User: What chemical problem does RepL, a replication/maintenance protein from Helicobacter suis, pose for a nanobody?

Target sequence: CNFDKLFTGILFHILGEIGGALLKACIKVIELRDRENSVFVTSVKLAKLCGVSLDTAKRALKALVDKKVLQPLTARGGAYRLNTKVVFIHQ

Starting nanobody: QVQLQESGGGLVQPGGSLRLSCAASGSDSRIIKLGWYRQAPGKQREQVATIFDLGYINYADSVKGRFTISRDNAKNTVYLQMNSLKPEDTAVYYCNAKGFIDDDDIGESWGQGTQVTVSS

This is the structural model for those sequences.
């Protein structure tokens, strides 16, 4: 299955060229989605899950929100809705 | 950890109404999402209605227009107004919360459930 390749291509299309650590974090966010296309993750937890810096995790979440791949569901962060019209979602 | 207490379930005739309540308590959690799931016999648990910190709401398609979720932030309580009830709404309804366990992690809590039965 080329699920990761497809998401990488979509992310490059939406976000432009991004580095390996930033891309890894962005992909991980999308992998964490539940059946309602919600993602529950803090930047600290994302950094730990990906083995990337906290700054990289914050930049990943910000980039996804800025490009409307994610919609924030809380004022503090920690919960997001994945935009299914922008990213191919396979359940 | 967040503790959840449901109330308001019961037996009602088709076309009737019920209002469910779920009070959330706990010293160490900040709640991000509150809502209701249900499980009918022989089926998997399914989302009914959820509400987020910023007020975004999700409803299952089968309940749109009949059920209304609302939240009292001062009491950390969520309500589900269920109108025009149908026999297929019969299920155990569970309150669910997600919130910060500590400053950097998010956890999930479930209530024990309350039975809603819609029958003649």
């Amino acid at each position: 299955c080329n699920f990761d390749k497809l998401f990488t291509g979509i992310l490059f299309h939406i976000l432009g060229e991004i580095g390996g650590a930033l891309l890894k974090a962005c992909i991980k966010v999308i992998e964490l989605r539940d059946r309602e296309n919600s993602v529950f993750v803090t930047s600290v937890k994302l950094a730990k899950l990906c083995g990337v810096s906290l700054d990289t995790a914050k930049r990943a979440l910000k980039a996804l929100v800025d490009k409307k791949v994610l919609q924030p569901l809380t004022a503090r962060g920690g919960a997001y809705r994945l935009n299914t019209k922008v990213v191919f979602i396979h359940q | 950890q967040v503790q959840l207490q449901e109330s308001g379930g019961g037996l009602v005739q088709p076309g009737g109404s019920l209002r469910l309540s779920c009070a959330a308590s706990g010293s160490d959690s900040r709640i991000i999402k509150l809502g209701w799931y249900r499980q009918a016999p022989g089926k998997q648990r399914e989302q009914v209605a959820t509400i987020f910190d910023l007020g975004y709401i999700n409803y299952a398609d089968s309940v749109k227009g009949r059920f209304t979720i609302s939240r009292d932030n001062a009491k950390n309580t969520v309500y589900l107004q269920m109108n025009s009830l149908k026999p297929e709404d019969t299920a155990v309804y569970y309150c669910n919360a997600k919130g910060f366990i500590d400053d950097d992690d998010i956890g999930e809590s479930w209530g024990q459930g309350t039975q809603v039965t819609v029958s003649s």

Advisor: The site mixes nonpolar side chains, exposed backbone and several positive charges, so a binder has to cover greasy surface without stranding polar groups. Target F40 and L73 lie on a strand and a neighbouring loop, with K45, R76 and R81 around them. The nanobody starts with all three of its binding loops, the CDRs, on this site, and its numbering here is sequential. All structures and binding effects described are computed, and none is measured.

User: With that nanobody as the baseline, what does the mutation pair D53E/Y56V do?

Advisor: It is predicted to improve binding and becomes the baseline. In CDR2, E53 keeps the aspartate's contact with target T74 and its hydrogen bond to the backbone of target A75. The smaller V56 stays on target L73 but leaves Q71. Elsewhere, binder K33 and Y37 engage target E36, while binder D104 loses its hold on target T42 and V44. Neither mutation can be credited alone.

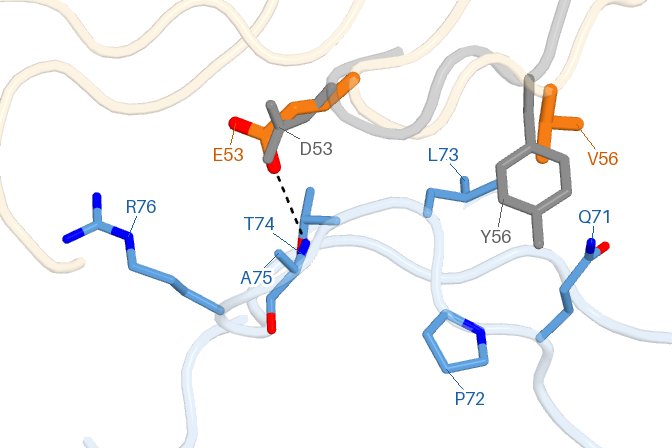
D53E/Y56V beside target Q71 to R76, with old side chains gray, new ones orange and target residues blue. Dashes in these pictures mark polar contacts in a single prediction; the text follows the consensus of the predictions, so the two can differ.

User: And I32L/K98I?

Advisor: This variant is predicted to be neutral, so the baseline stays. In CDR1, L32 trades target F40 for G78. In CDR3, I98 still lies against target F40 but cannot make the lysine's salt bridge to target D34. Binder D104 regains target T42 and V44, so gains and losses may cancel.

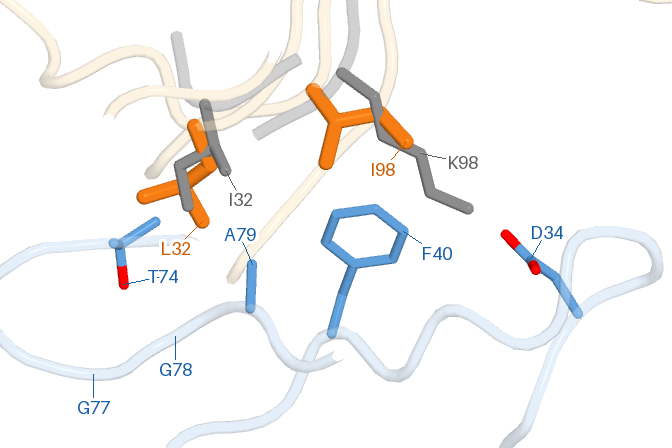
I32L/K98I with target D34, F40, T74 and G77 to A79.

User: What about F52T/N58D?

Advisor: The pair is predicted to impair binding. Binder F52 spans target F40, L73 and R81, whereas the small threonine reaches only L73. D58 turns a hydrogen bond with target R81 into a salt bridge, which apparently does not make up for the lost ring.

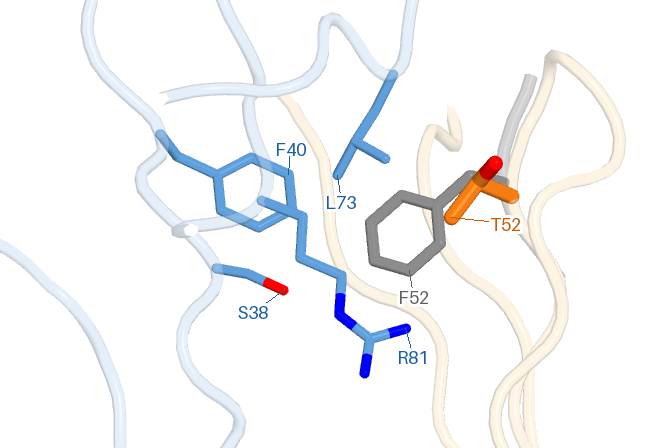
F52T with target S38, F40, L73 and R81.

User: How does V56F/N58T/F100K/I106S fare?

Advisor: It is predicted to be strongly deleterious. F56 reaches target Q71, but T58 loses the hydrogen bond to target R81. In CDR3, binder F100 had covered target F40, V41, T42 and G78, and binder I106 had touched F40; neither replacement holds a lasting contact. Removing two hydrophobic side chains from one patch is a plausible cause, though the four mutations cannot be separated.

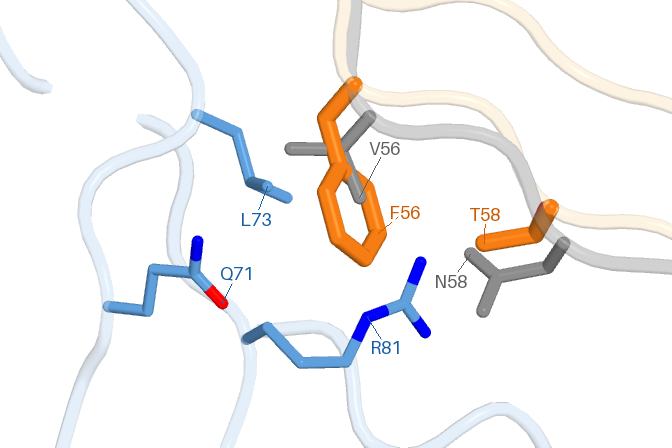
V56F/N58T, part of this variant, with target Q71, L73 and R81.

User: What happens with F52I/L54A?

Advisor: Predicted binding is much worse, and the model finds no reliable placement for the nanobody. In the baseline, L54 rests on target L73, T74 and A75 and forms a backbone-to-backbone hydrogen bond with L73. Alanine could still make that bond, so the likelier problem is lost side-chain bulk at two neighbouring CDR2 positions.

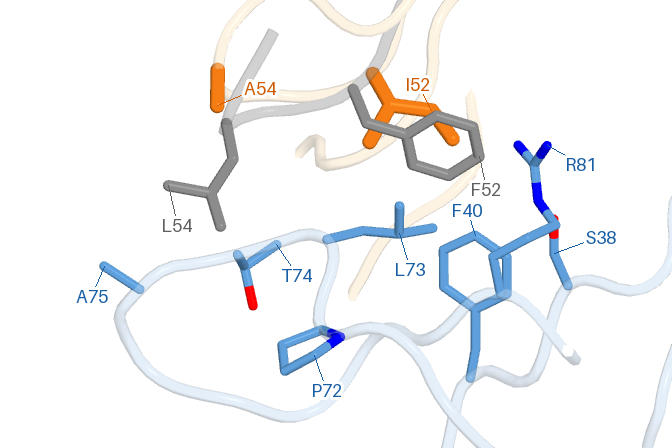
F52I/L54A with target S38, F40, P72 to A75 and R81.

User: And I32L/F52Y/K98I/G99H?

Advisor: This combination is predicted to be beneficial, and all four mutations enter the baseline. Y52 keeps an aromatic ring on target F40 and L73 while adding hydrogen bonds to target S38 and R81. L32 sits on target T74 and G78, I98 sits on F40, and H99 has no consistent partner. Since I32L/K98I was neutral, the gain points to F52Y/G99H. The tyrosine hydroxyl is the more evident explanation, but histidine could affect the loop's shape.

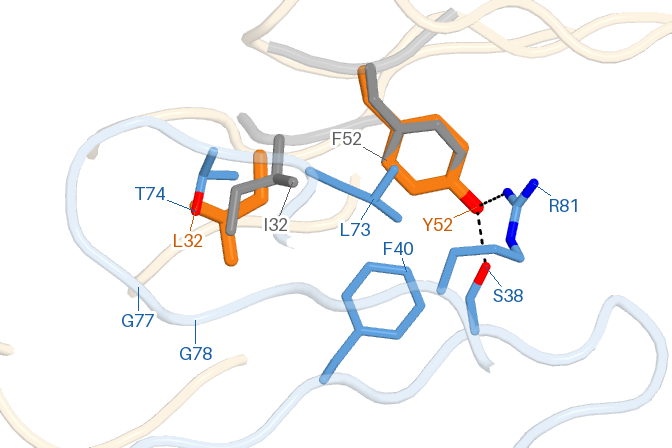
F52Y and I32L with target S38, F40, L73, T74, G77, G78 and R81.

User: What does E53M/I106T do?

Advisor: It is predicted to impair binding severely, leaving the pose uncertain. Methionine lacks the carboxylate with which E53 can bond to the backbone of target A75. Threonine puts a smaller, polar group where I106 now covers target F40, V41, T42 and G78. Either loss could be responsible.

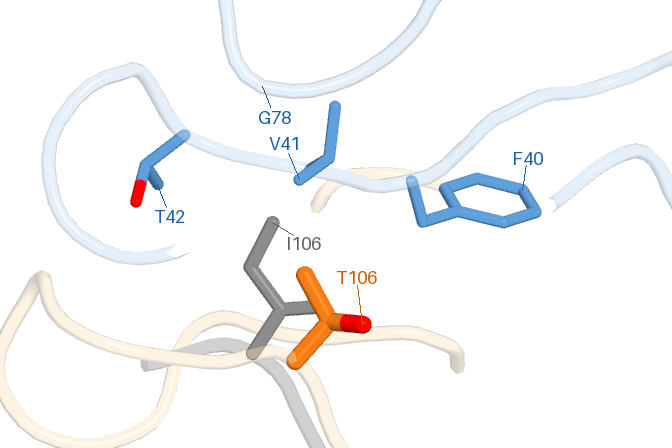
I106T with target F40, V41, T42 and G78.

User: How about E53F/L54G?

Advisor: A large drop in binding is predicted. F53 only grazes target T74, and G54 hardly meets target L73 and T74. Both hydrogen bonds from these positions to the target's backbone disappear, as does the one from binder N58 to target R81. CDR2 seems to loosen, as might follow from losing a polar anchor and swapping leucine for flexible glycine.

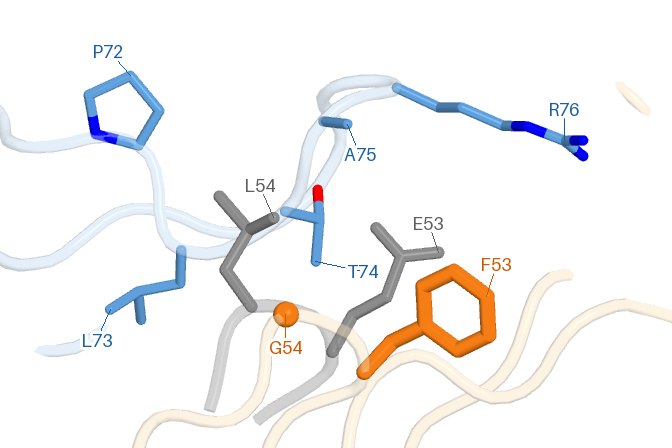
E53F/L54G with target P72 to R76.

User: What is the prediction for R30F/L32W/L54Y/D104S?

Advisor: The variant is predicted to be highly deleterious, with no trustworthy pose. Large rings replace two leucines that fit against the target loop around T74, so crowding is possible. The mutations also remove binder R30 from near target R76 and shorten binder D104, which touched target V44. Without a pose, the cause remains open.

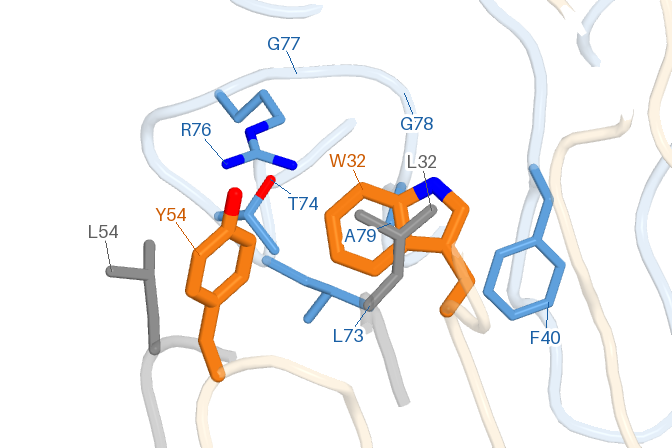
L32W and L54Y with target F40, L73, T74 and R76 to A79.

User: And R30S/I101V?

Advisor: These mutations are predicted to be neutral and are not kept. Serine removes the positive charge that binder R30 holds near target R76, but gains no contact. Position 101 has no steady partner with either side chain. The apparent repulsion between the arginines may cost little.

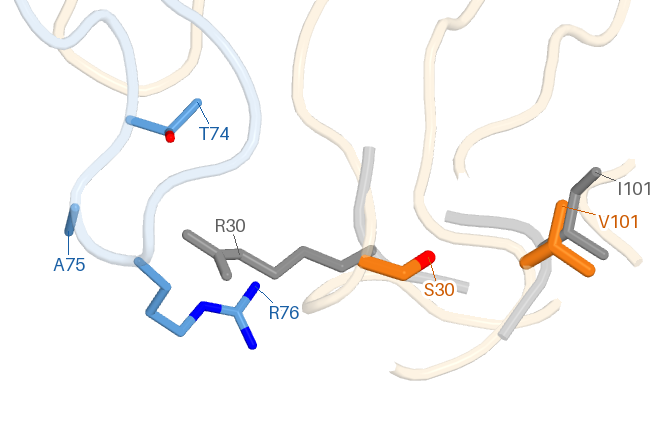
R30S/I101V with target T74, A75 and R76.

User: What about E53D/N58E?

Advisor: Binding is predicted to suffer greatly. D53 still touches target T74 but misses the backbone of A75. E58 forms a salt bridge with target R81, while binder Y52 loses its bond to target S38. Aspartate did reach A75 in the starting design, so length alone is not the explanation; the pair may shift CDR2. Both variants with an acid at 58 fare worse, though each carries another mutation.

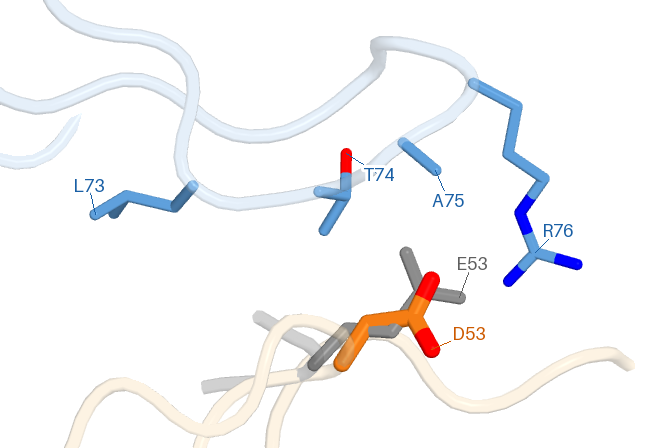
E53D with target L73 to R76.

User: What does K33R/F100K do?

Advisor: It is predicted to improve binding, and both mutations are carried forward. K100 gives up the phenylalanine's contact with target T42 and hydrogen-bonds to the backbone of target R76. Binder D104 gains a salt bridge with target K48, and binder Y52 reaches target A79. R33 loses the lysine's salt bridge to target E36 and only brushes F40, so its own contacts do not explain the gain. F100K also appeared in a much poorer variant, which suggests that its neighbours matter; here I106 is intact.

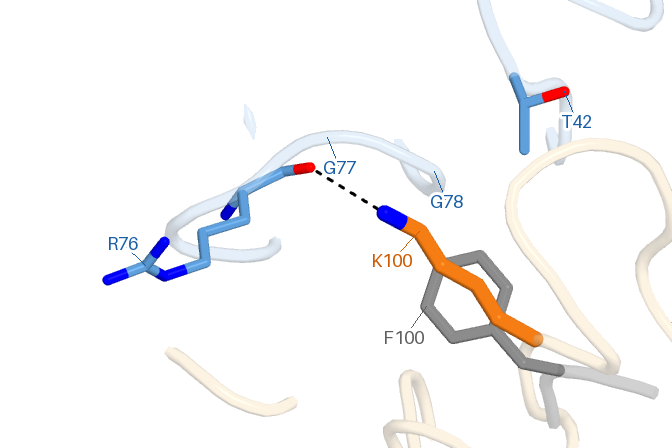
F100K with target T42 and R76 to G78.

User: How does L32G/L54M/D104L/D105F come out?

Advisor: It is predicted to be very deleterious, and no dependable pose emerges. Binder D104 and D105 pair with K48 and K45 on a target helix, which nonpolar replacements cannot do. Glycine also removes the side chain resting on target T74 and G78, and methionine reshapes position 54. Several losses may add up.

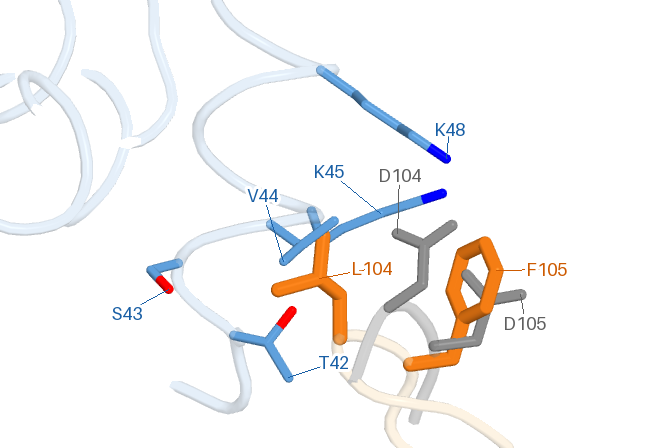
D104L and D105F, laid onto the baseline's pose, with target T42 to K45 and K48.

User: And R30P/R33N?

Advisor: The prediction is sharply impaired binding, with the nanobody's position unresolved. The old contacts explain little: binder R30 lies against the like-charged target R76, and binder R33 only skims target E36 and F40. Serine was tolerated at 30, so proline may distort CDR1, or position 33 may need a long, basic side chain.

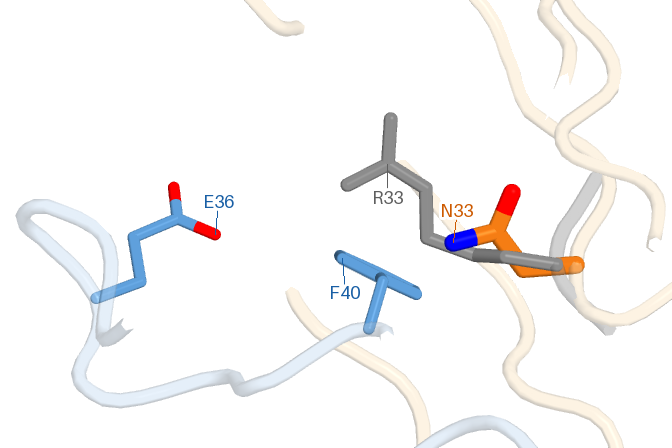
R33N, laid onto the baseline's pose, with target E36 and F40.

User: What about L34M/D105E?

Advisor: Predicted binding is essentially unchanged, and the baseline stands. Binder position 34 makes no lasting target contact either way. E105 preserves the salt bridge to target K45 and lies against that lysine, while binder I106 slips off target V41 and G78. Charge seems to matter more than length at 105.

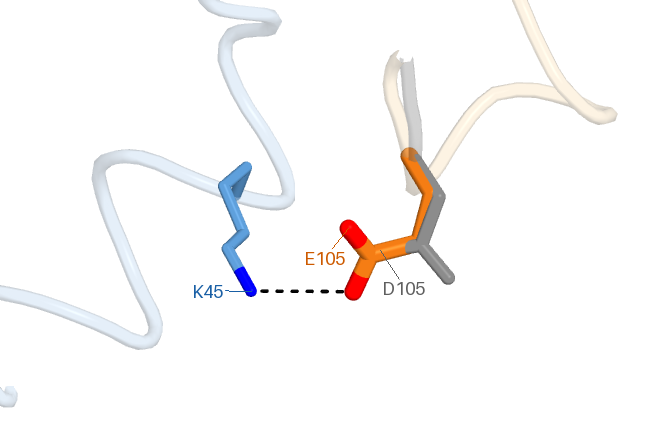
D105E with target K45.

User: And Y52V/L54F?

Advisor: The pair is predicted to impair binding heavily. V52 retains only target L73, losing F40, A79 and the hydrogen bond to S38. F54 keeps the leucine's contacts and adds target P72, yet binder N58 loses target R81, and binder I106 leaves target V41 and T42. The missing ring at 52 is the likelier cause, although F54 may displace its neighbours.

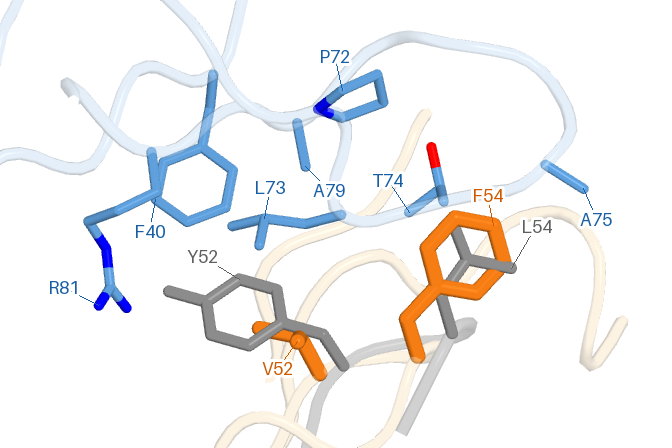
Y52V/L54F with target F40, P72 to A75, A79 and R81.

User: Which design is best overall?

Advisor: The current baseline, which carries I32L/K33R/F52Y/D53E/Y56V/K98I/G99H/F100K. It is predicted to bind far better than the start, with moderate confidence in the modelled interface.

Final nanobody: QVQLQESGGGLVQPGGSLRLSCAASGSDSRILRLGWYRQAPGKQREQVATIYELGVINYADSVKGRFTISRDNAKNTVYLQMNSLKPEDTAVYYCNAIHKIDDDDIGESWGQGTQVTVSS

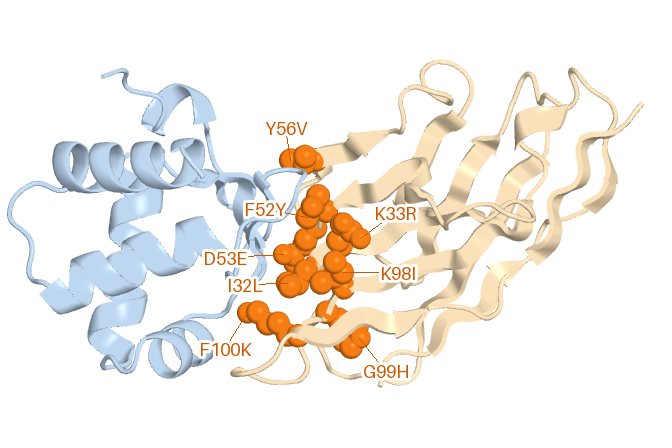
The whole final complex, with the target pale blue, the binder pale orange and side chains that differ from the start as orange spheres.

User: So what does this target want from a binder?

Advisor: The predictions favor a hydrophobic centre on target F40 and L73, edged with well-placed polar bonds. In CDR2, that means an aromatic ring at 52, preferably tyrosine to reach target S38, and leucine at 54 against the target's L73 to A75 loop. Glutamate at 53 bonds to the backbone of target A75, neutral asparagine at 58 meets target R81, and valine suffices at 56.

In CDR3, they favor isoleucine at 106 over target F40 to T42, and acids at 104 and 105 facing target K48 and K45. Lysine at 100 suits the backbone of target R76 in this setting. Either leucine or isoleucine fits at 32 in CDR1.

The changes to avoid are losing the ring at 52, replacing L54, putting nonpolar residues at 53, 104 or 105, making 106 small and polar, and adding an acid at 58 merely to pair with target R81. Drastic size changes at 32 and proline at 30 also look risky. Every variant combines mutations, so these preferences are inferences from patterns across the predictions.